The target was the 26S proteasome non-ATPase regulatory subunit 1 from Neoptera.

Target sequence: MLHEDKNFPENKLAGMVASKVFYHLGSFEDALTYALGAGDLFDVNARNEYTETIIAKCIDYYIAQRIAFIETPKEAKPVDARLEEIVNRMIQRCLDDGQYRQALGIALETRRMDILRHLL

Starting nanobody, numbered sequentially along the chain: QVQLQESGGGLVQPGGSLRLSCAASGSISRFSSMGWYRQAPGKQREQVATIRSLGFIYYADSVKGRFTISRDNAKNTVYLQMNSLKPEDTAVYYCNAEKADGDFGYEDSWGQGTQVTVSS

This is the structural model for those sequences.
Amino acid sequence: MLHEDKNFPENKLAGMVASKVFYHLGSFEDALTYALGAGDLFDVNARNEYTETIIAKCIDYYIAQRIAFIETPKEAKPVDARLEEIVNRMIQRCLDDGQYRQALGIALETRRMDILRHLL
Amino acid sequence: QVQLQESGGGLVQPGGSLRLSCAASGSISRFSSMGWYRQAPGKQREQVATIRSLGFIYYADSVKGRFTISRDNAKNTVYLQMNSLKPEDTAVYYCNAEKADGDFGYEDSWGQGTQVTVSS
């Protein structure tokens, strides 16, 4: 009857609540884990300390994954699509805000040559 | 292996200031983040301030407006300027550096700690 619905908004909403609770408790790694599970319910444009912390951690892990992918491609795991999606949204936020130097900085640190070519 | 060495701790009266330094034995640009933790007797270690390569900065609520984190990549040093010190800031302060990896893990480097005592 409603089997198709049990993984959709209730699970993602619970993930966002758990993420914010863990952030409040200072458990930033758990906060990240649950935020990544929330998909598009994680709002990159919410300009608060919680959101900025999660974005910063996403960028850190994405940089590490990109470097591994480029430097050791036979051994690297695929880049996590959830991290890449958040980073793409953050870059778009920077562009929408007119913060072009920040967008460039993120693109450089993440080795995103595709984005660098479009910005330059 | 990068070694971290703190300095600048000591005894200070309430309302006073101290500047902590954390000198690294190698380049700090390789780390995802650097920062300061503190541990008072009988309490859990808590994060005080963290600075990331792209300018993201975290402060614990208890130190916002009083403490300022900064770094000097040329000197491989991170600083914590502590103003308006209170007795509750009394703790051992530890320098920390984190390097994220591609598997959602990280490696920590820790200093040995420097004692800060705020007492009249």

All structures and effects on binding described here were computed, not measured, and reflect how a predictive model judged each interface.

## Mutant 1: R52H

The replacement R52H, in CDR2 of the starting nanobody, was predicted to diminish binding sharply. R52 had formed a salt bridge with target D60, despite lying near the positive charge of target K57. With histidine, the binder could not be placed reliably on the target. Being shorter and mostly uncharged, histidine probably could not sustain the ion pair.

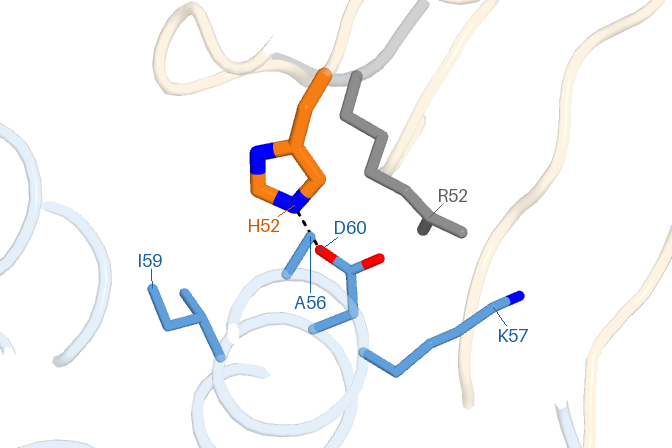
R52H beside target A56, K57, I59 and D60, with the old side chain in gray, the new one in orange and target residues in blue. Each close-up shows one of several predicted models, with close polar atoms joined by dashes; the text goes by what most predictions agree on, which may be fewer bonds.

## Mutant 2: A100Y and D103H

Together, the CDR3 replacements A100Y and D103H made a much poorer predicted binder than the starting design. A100 had rested against target D60 and Y61, while D103 had paired with target K77. The mutant had no dependable binding geometry. Crowding by tyrosine and loss of the salt bridge were both plausible causes, and they could not be separated.

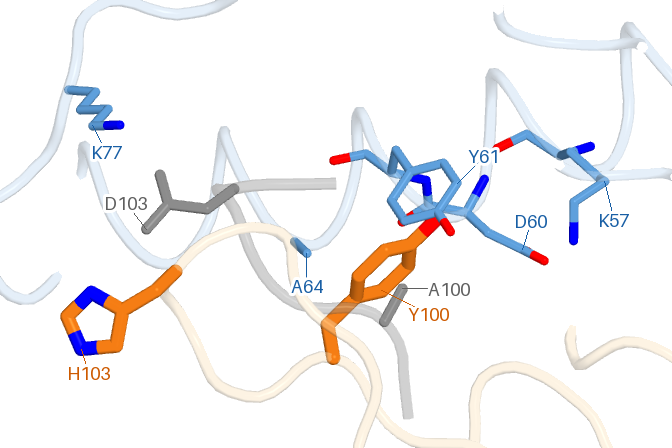
A100Y and D103H, overlaid on the earlier pose, with target D60, Y61, A64 and K77.

## Mutant 3: L54K and G105A

L54K in CDR2, combined with G105A in CDR3, was strongly disfavored by the calculation. L54 had lain against target I59, G105, I106 and E109, whereas the binder's own G105 only grazed target Y61. The mutant's placement was uncertain. A charged lysine may have suited the largely nonpolar patch poorly, even with target E109 nearby, although the alanine could also have contributed.

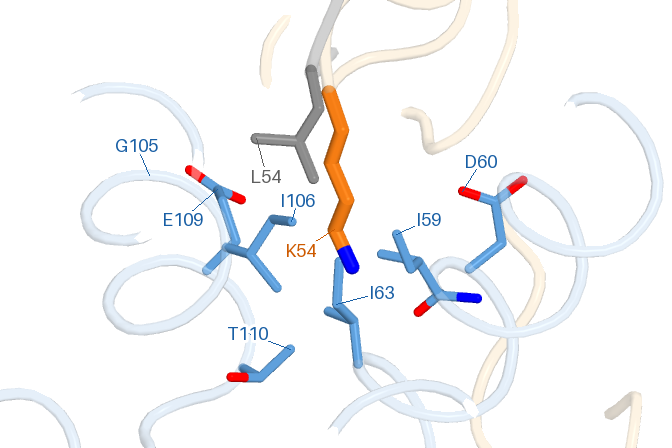
L54K, superimposed on the earlier pose, among target I59, G105, I106 and E109.

## Mutant 4: D101L

With D101L in CDR3, the modelled interface improved, and this mutant succeeded the starting design as the running best. Leucine, like aspartate before it, only skimmed target Y61 and A64. The differences lay nearby: binder F104 gained a backbone hydrogen bond to target Y61, and binder D103 lost its salt bridge to target K77. The benefit may therefore have come from the way the loop settled.

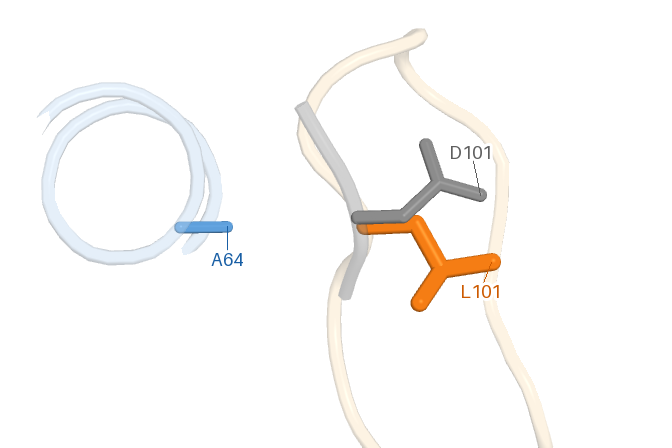
D101L next to target A64.

## Mutant 5: G105R

Added to the D101L design, G105R in CDR3 was predicted to destabilize the complex. Arginine made the same marginal contact with target Y61 as glycine had, and the backbone hydrogen bond from binder F104 to that residue disappeared. Glycine allows backbone shapes that other residues resist, and the loop may have needed that freedom.

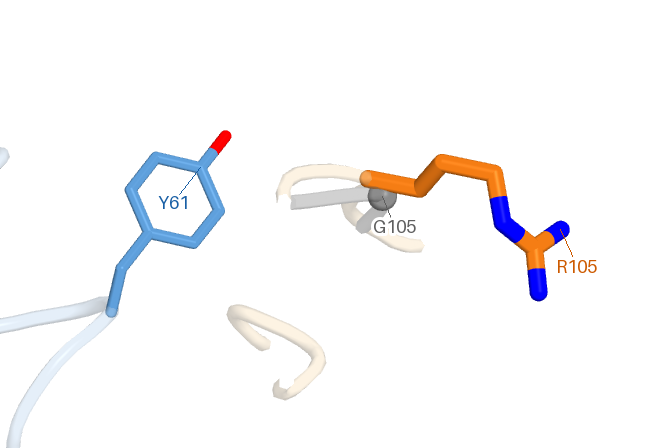
G105R next to target Y61.

## Mutant 6: F104Y

F104Y in CDR3 left predicted binding essentially unchanged and was not carried forward. F104 had nestled among target L32, L36, Y61, D80 and L83. Tyrosine kept the nonpolar contacts and the backbone hydrogen bond to target Y61, and it formed a hydrogen bond with target D80. That bond may only have repaid the cost of removing the hydroxyl from water.

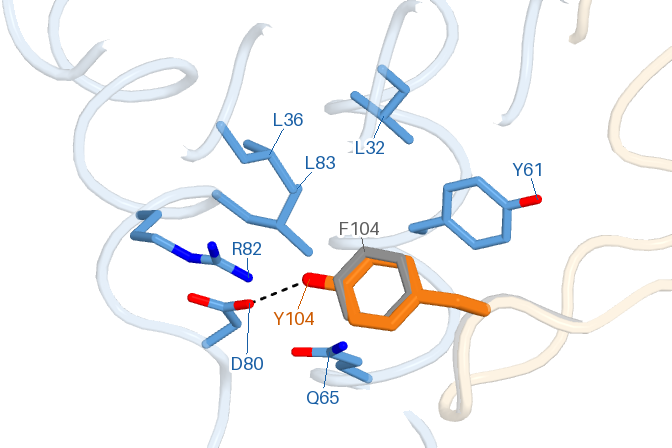
F104Y among target L32, L36, Y61, D80 and L83.

## Mutant 7: F104H

At the same position, F104H gave a far poorer predicted binder than the running best. Phenylalanine had fitted against the target's leucines and Y61, but histidine yielded no trustworthy arrangement of the complex. Since tyrosine had been tolerated, this pocket appeared to need a large, mostly hydrophobic ring, for which the smaller and more polar imidazole was a poor substitute.

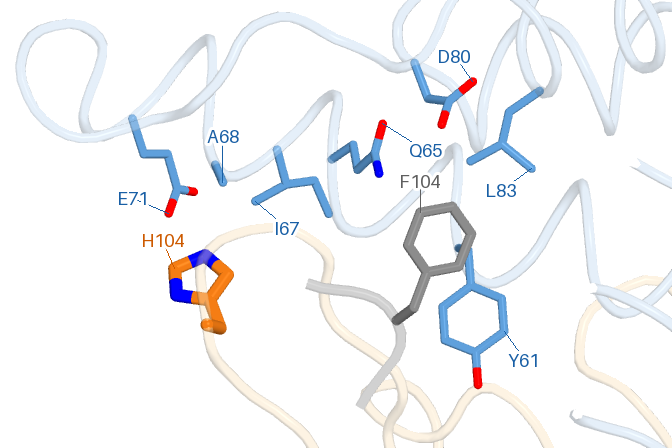
F104H, overlaid on the earlier pose, with target Y61, Q65, D80 and L83.

## Mutant 8: F56D

The CDR2 replacement F56D was predicted to destabilize the complex severely. Binder F56 had covered target A56 and I59, and the mutant could not be positioned with confidence. Aspartate removed the ring and offered a charge to a nonpolar surface, where shedding its water would probably have been costly.

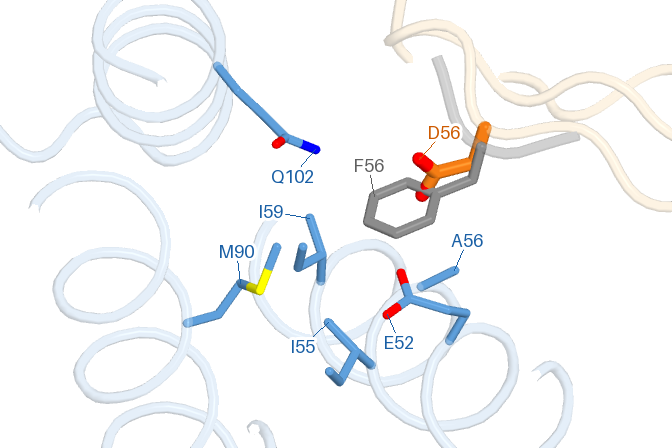
F56D, superimposed on the earlier pose, near target E52, A56, I59 and M90.

## Mutant 9: R52K and A100K

R52K in CDR2 and A100K in CDR3 were together heavily disfavored by the calculation. The running best had engaged target D60 through both R52 and A100, with the alanine also touching target Y61. No reliable complex emerged for the mutant. Lysine at 52 kept the charge but lacked arginine's reach and hydrogen-bonding geometry, while lysine at 100 added bulk. Either could have been responsible.

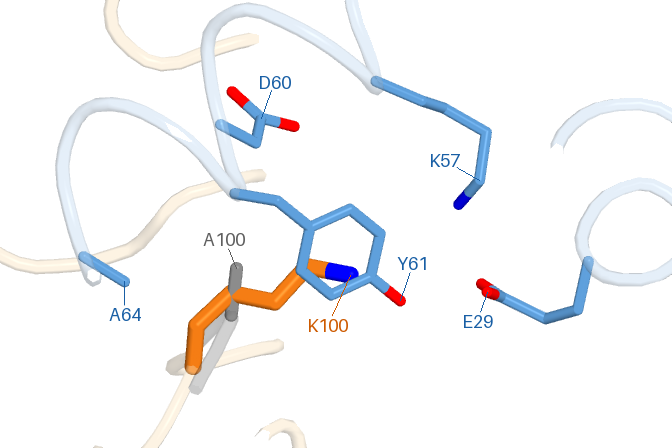
A100K, laid onto the earlier pose, near target K57, D60 and Y61.

## Mutant 10: S53H and Y59W

When S53H and Y59W were made in CDR2, the modelled interface deteriorated. S53 had only brushed target E109, and histidine now leaned on target I63. Y59 had been in faint contact with target E49, whereas tryptophan found no consistent partner. These small changes did not explain the result.

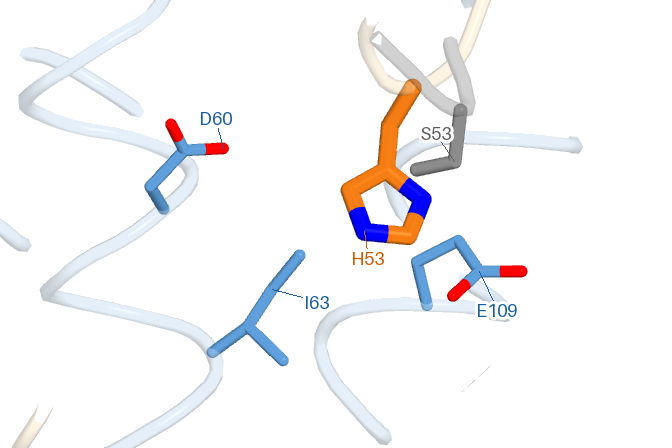
S53H near target D60, I63 and E109.

## Mutant 11: R52F and Y106N

Pairing R52F in CDR2 with Y106N in CDR3 was predicted to diminish binding greatly. The mutant's orientation on the target was unresolved. Phenylalanine could not reproduce the salt bridge from R52 to target D60, while Y106 had made only glancing contact with target E29 and Y61 in the running best. Given R52H, loss of the arginine was a likely cause, though it was not isolated here.

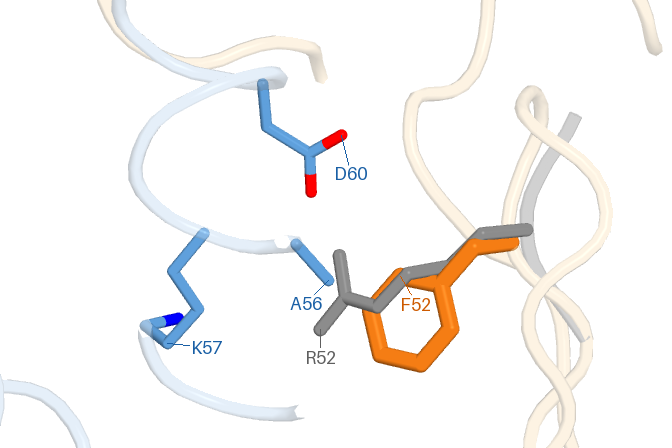
R52F, overlaid on the earlier pose, beside target A56, K57 and D60.

## Mutant 12: A100M

A100M, made alone in CDR3, produced a much poorer predicted binder. Methionine lay against target D60 and Y61 just as alanine had, so the contacts offered no direct explanation. A shortage of room would fit both this result and the paired mutants that had put tyrosine or lysine here.

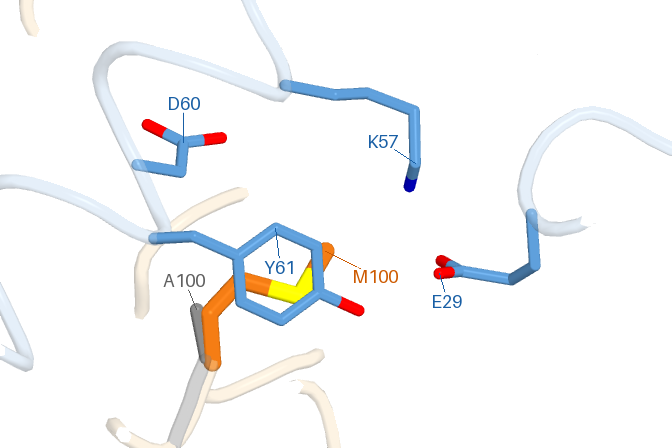
A100M with target E29, K57, D60 and Y61.

## Mutant 13: L54Y

L54Y in CDR2 was predicted to boost binding, and it joined D101L in the running best. Leucine had contacted target G105, I106 and E109. Tyrosine kept the latter two, reached target I59 and I63, and hydrogen-bonded to the backbone of target A56.

Meanwhile, binder F56 moved from target A56 and I59 to M90, Q102 and I106, and the binder's framework residue K64 lost its salt bridge with target E49. The broad ring seemed to fill the space between target helices better than leucine, with its aromatic neighbor covering the adjoining surface.

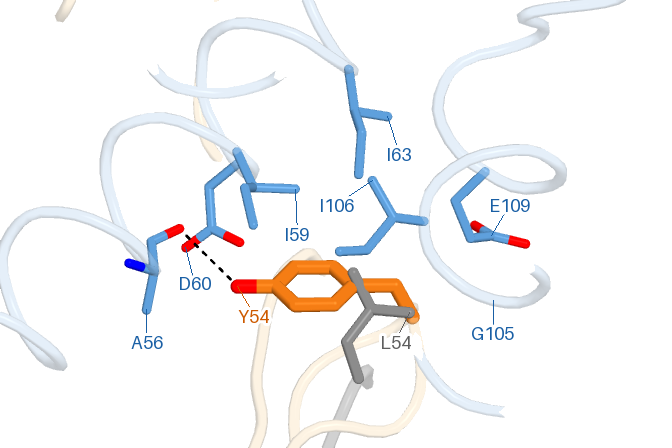
L54Y among target A56, I59, I63, I106 and E109.

## Mutant 14: Y54F and G102P

Y54F in CDR2 and G102P in CDR3 were jointly favored by the calculation, and both entered the running best. Phenylalanine exchanged the hydrogen bond to target A56 for packing against that residue and retained the ring's other contacts. Proline preserved glycine's backbone hydrogen bond to target Q65 while settling against target A64, Q65 and A68. Binder G105 also gained a backbone hydrogen bond to target Y61.

A fully nonpolar ring may have suited the isoleucine-rich patch, and proline may have stiffened CDR3 in a useful shape. Neither replacement could be credited alone.

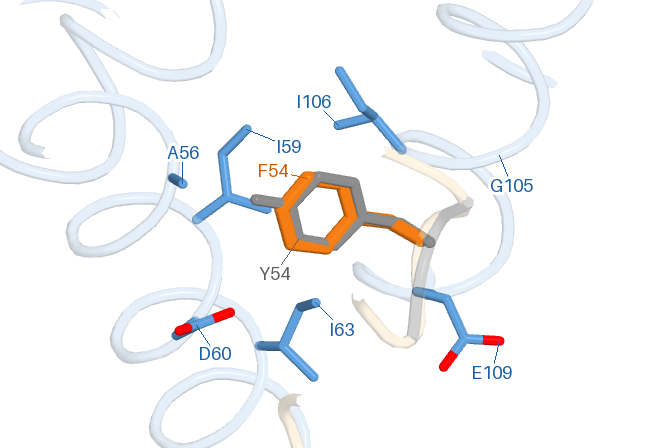
Y54F with target A56, I59, I63, I106 and E109.

## Mutant 15: F54G

With F54G in CDR2, the modelled interface deteriorated drastically. The ring had spanned target A56, I59, I63, I106 and E109, whereas glycine scarcely reached I106. Binder F56 picked up a contact with target I59, but this apparently could not make up for the missing side chain.

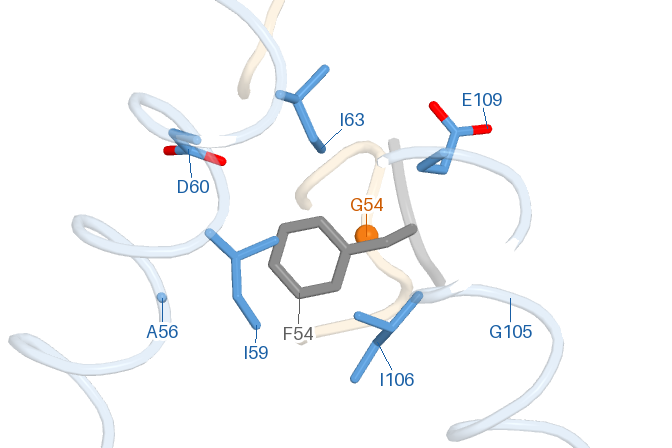
F54G amid target A56, I59, I63, I106 and E109.

## Mutant 16: R52P and F104Y

The combination of R52P in CDR2 and F104Y in CDR3 was predicted to destabilize the complex greatly. R52 had touched target A56 and paired with target D60, but proline made no lasting contact. The binder shifted, so that its F54 lost target A56 and its F56 lost target M90 and Q102. Y104 hydrogen-bonded to target D80 but no longer met target L32 and L36. Because F104Y alone had been neutral in an earlier background, the proline was the likelier cause.

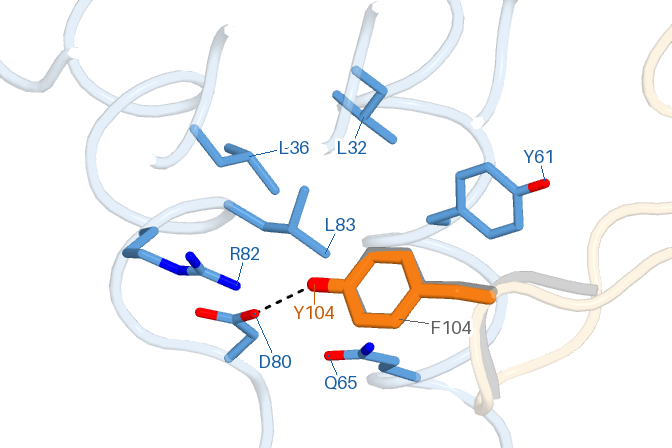
F104Y shown with target L32, L36, Y61, D80 and L83.

## Mutant 17: F56M

F56M in CDR2 was neither clearly favored nor disfavored by the calculation, and the running best kept phenylalanine. The ring had contacted target M90, Q102 and I106, while methionine lay against target A56 instead. Considered alongside F56D, this suggested that nonpolar character mattered more here than a particular shape or set of partners.

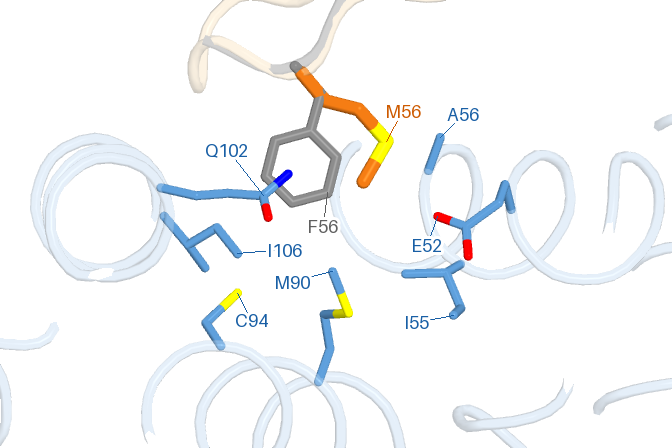
F56M near target A56, M90, Q102 and I106.

## Mutant 18: F54M

F54M in CDR2 was predicted to diminish binding steeply. Methionine touched target G105, I106 and E109, as leucine once had, and gave up the ring's contacts with target A56, I59 and I63. Binder F56 left target M90 and Q102 for A56, with which binder R52 lost contact. The salt bridge between binder K64 and target E49 returned without rescuing the mutant. Position 54 appeared to need the breadth of a ring as well as hydrophobicity.

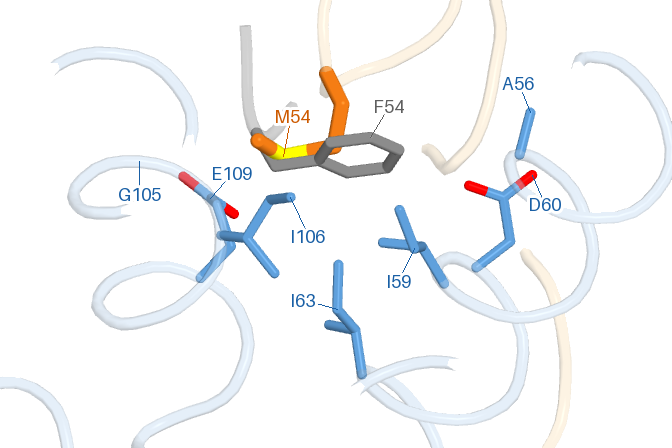
F54M among target I59, I63, G105, I106 and E109.

## Mutant 19: S32V and S53G

S32V in CDR1 with S53G in CDR2 made a far poorer predicted binder than the running best. Valine sat against target D60 as serine had, and position 53 stayed at the fringe near target E109. Binder R52 gained packing against target D60, but binder E98 also came close to that like-charged residue. Binder F54 lost target A56, and binder G105 lost its hydrogen bond to target Y61. Either a branched nonpolar group beside the aspartate or a looser CDR2 could have unsettled the interface.

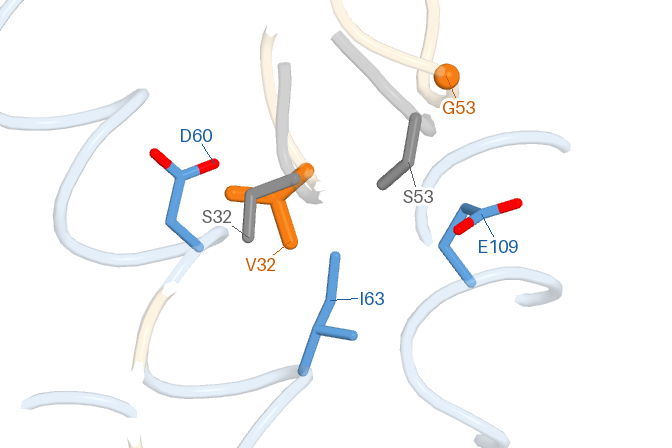
S32V and S53G with target D60, I63 and E109.

## What the predictions favored

The best design overall was mutant 14, which carried L54F, D101L and G102P and was a far better predicted binder than the starting nanobody.

Final sequence: QVQLQESGGGLVQPGGSLRLSCAASGSISRFSSMGWYRQAPGKQREQVATIRSFGFIYYADSVKGRFTISRDNAKNTVYLQMNSLKPEDTAVYYCNAEKALPDFGYEDSWGQGTQVTVSS

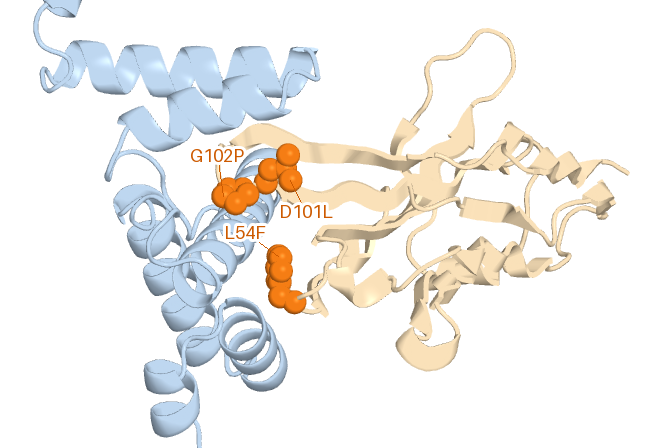
The whole final complex, with the target in pale blue, the binder in pale orange and the side chains that differ from the start as orange spheres.

The predictions favored two aromatic anchors and a salt bridge. Binder position 54 did best with a ring spanning target I59, I63 and I106, while leucine, methionine and glycine fell short. Position 104 accepted phenylalanine or tyrosine, but not histidine, against target L32, L36, Y61 and L83. Binder R52 paired with target D60, and every mutant lacking it fared far worse, although only R52H was tested alone. By contrast, the salt bridges to target K77 and E49 were lost in mutants whose modelled interfaces improved.

In support, binder position 56 called for a nonpolar side chain, with phenylalanine and methionine about equal and aspartate strongly disfavored. CDR3 did best with alanine at 100, leucine at 101 and glycine at 105, along with proline at 102, whose separate contribution remained unknown. That loop made backbone hydrogen bonds to target Y61 and Q65. The calculations argued against added bulk at binder positions 100 and 105 and against charge on the nonpolar patches. On the weaker evidence of paired replacements, they also favored keeping the small, polar serines at 32 and 53.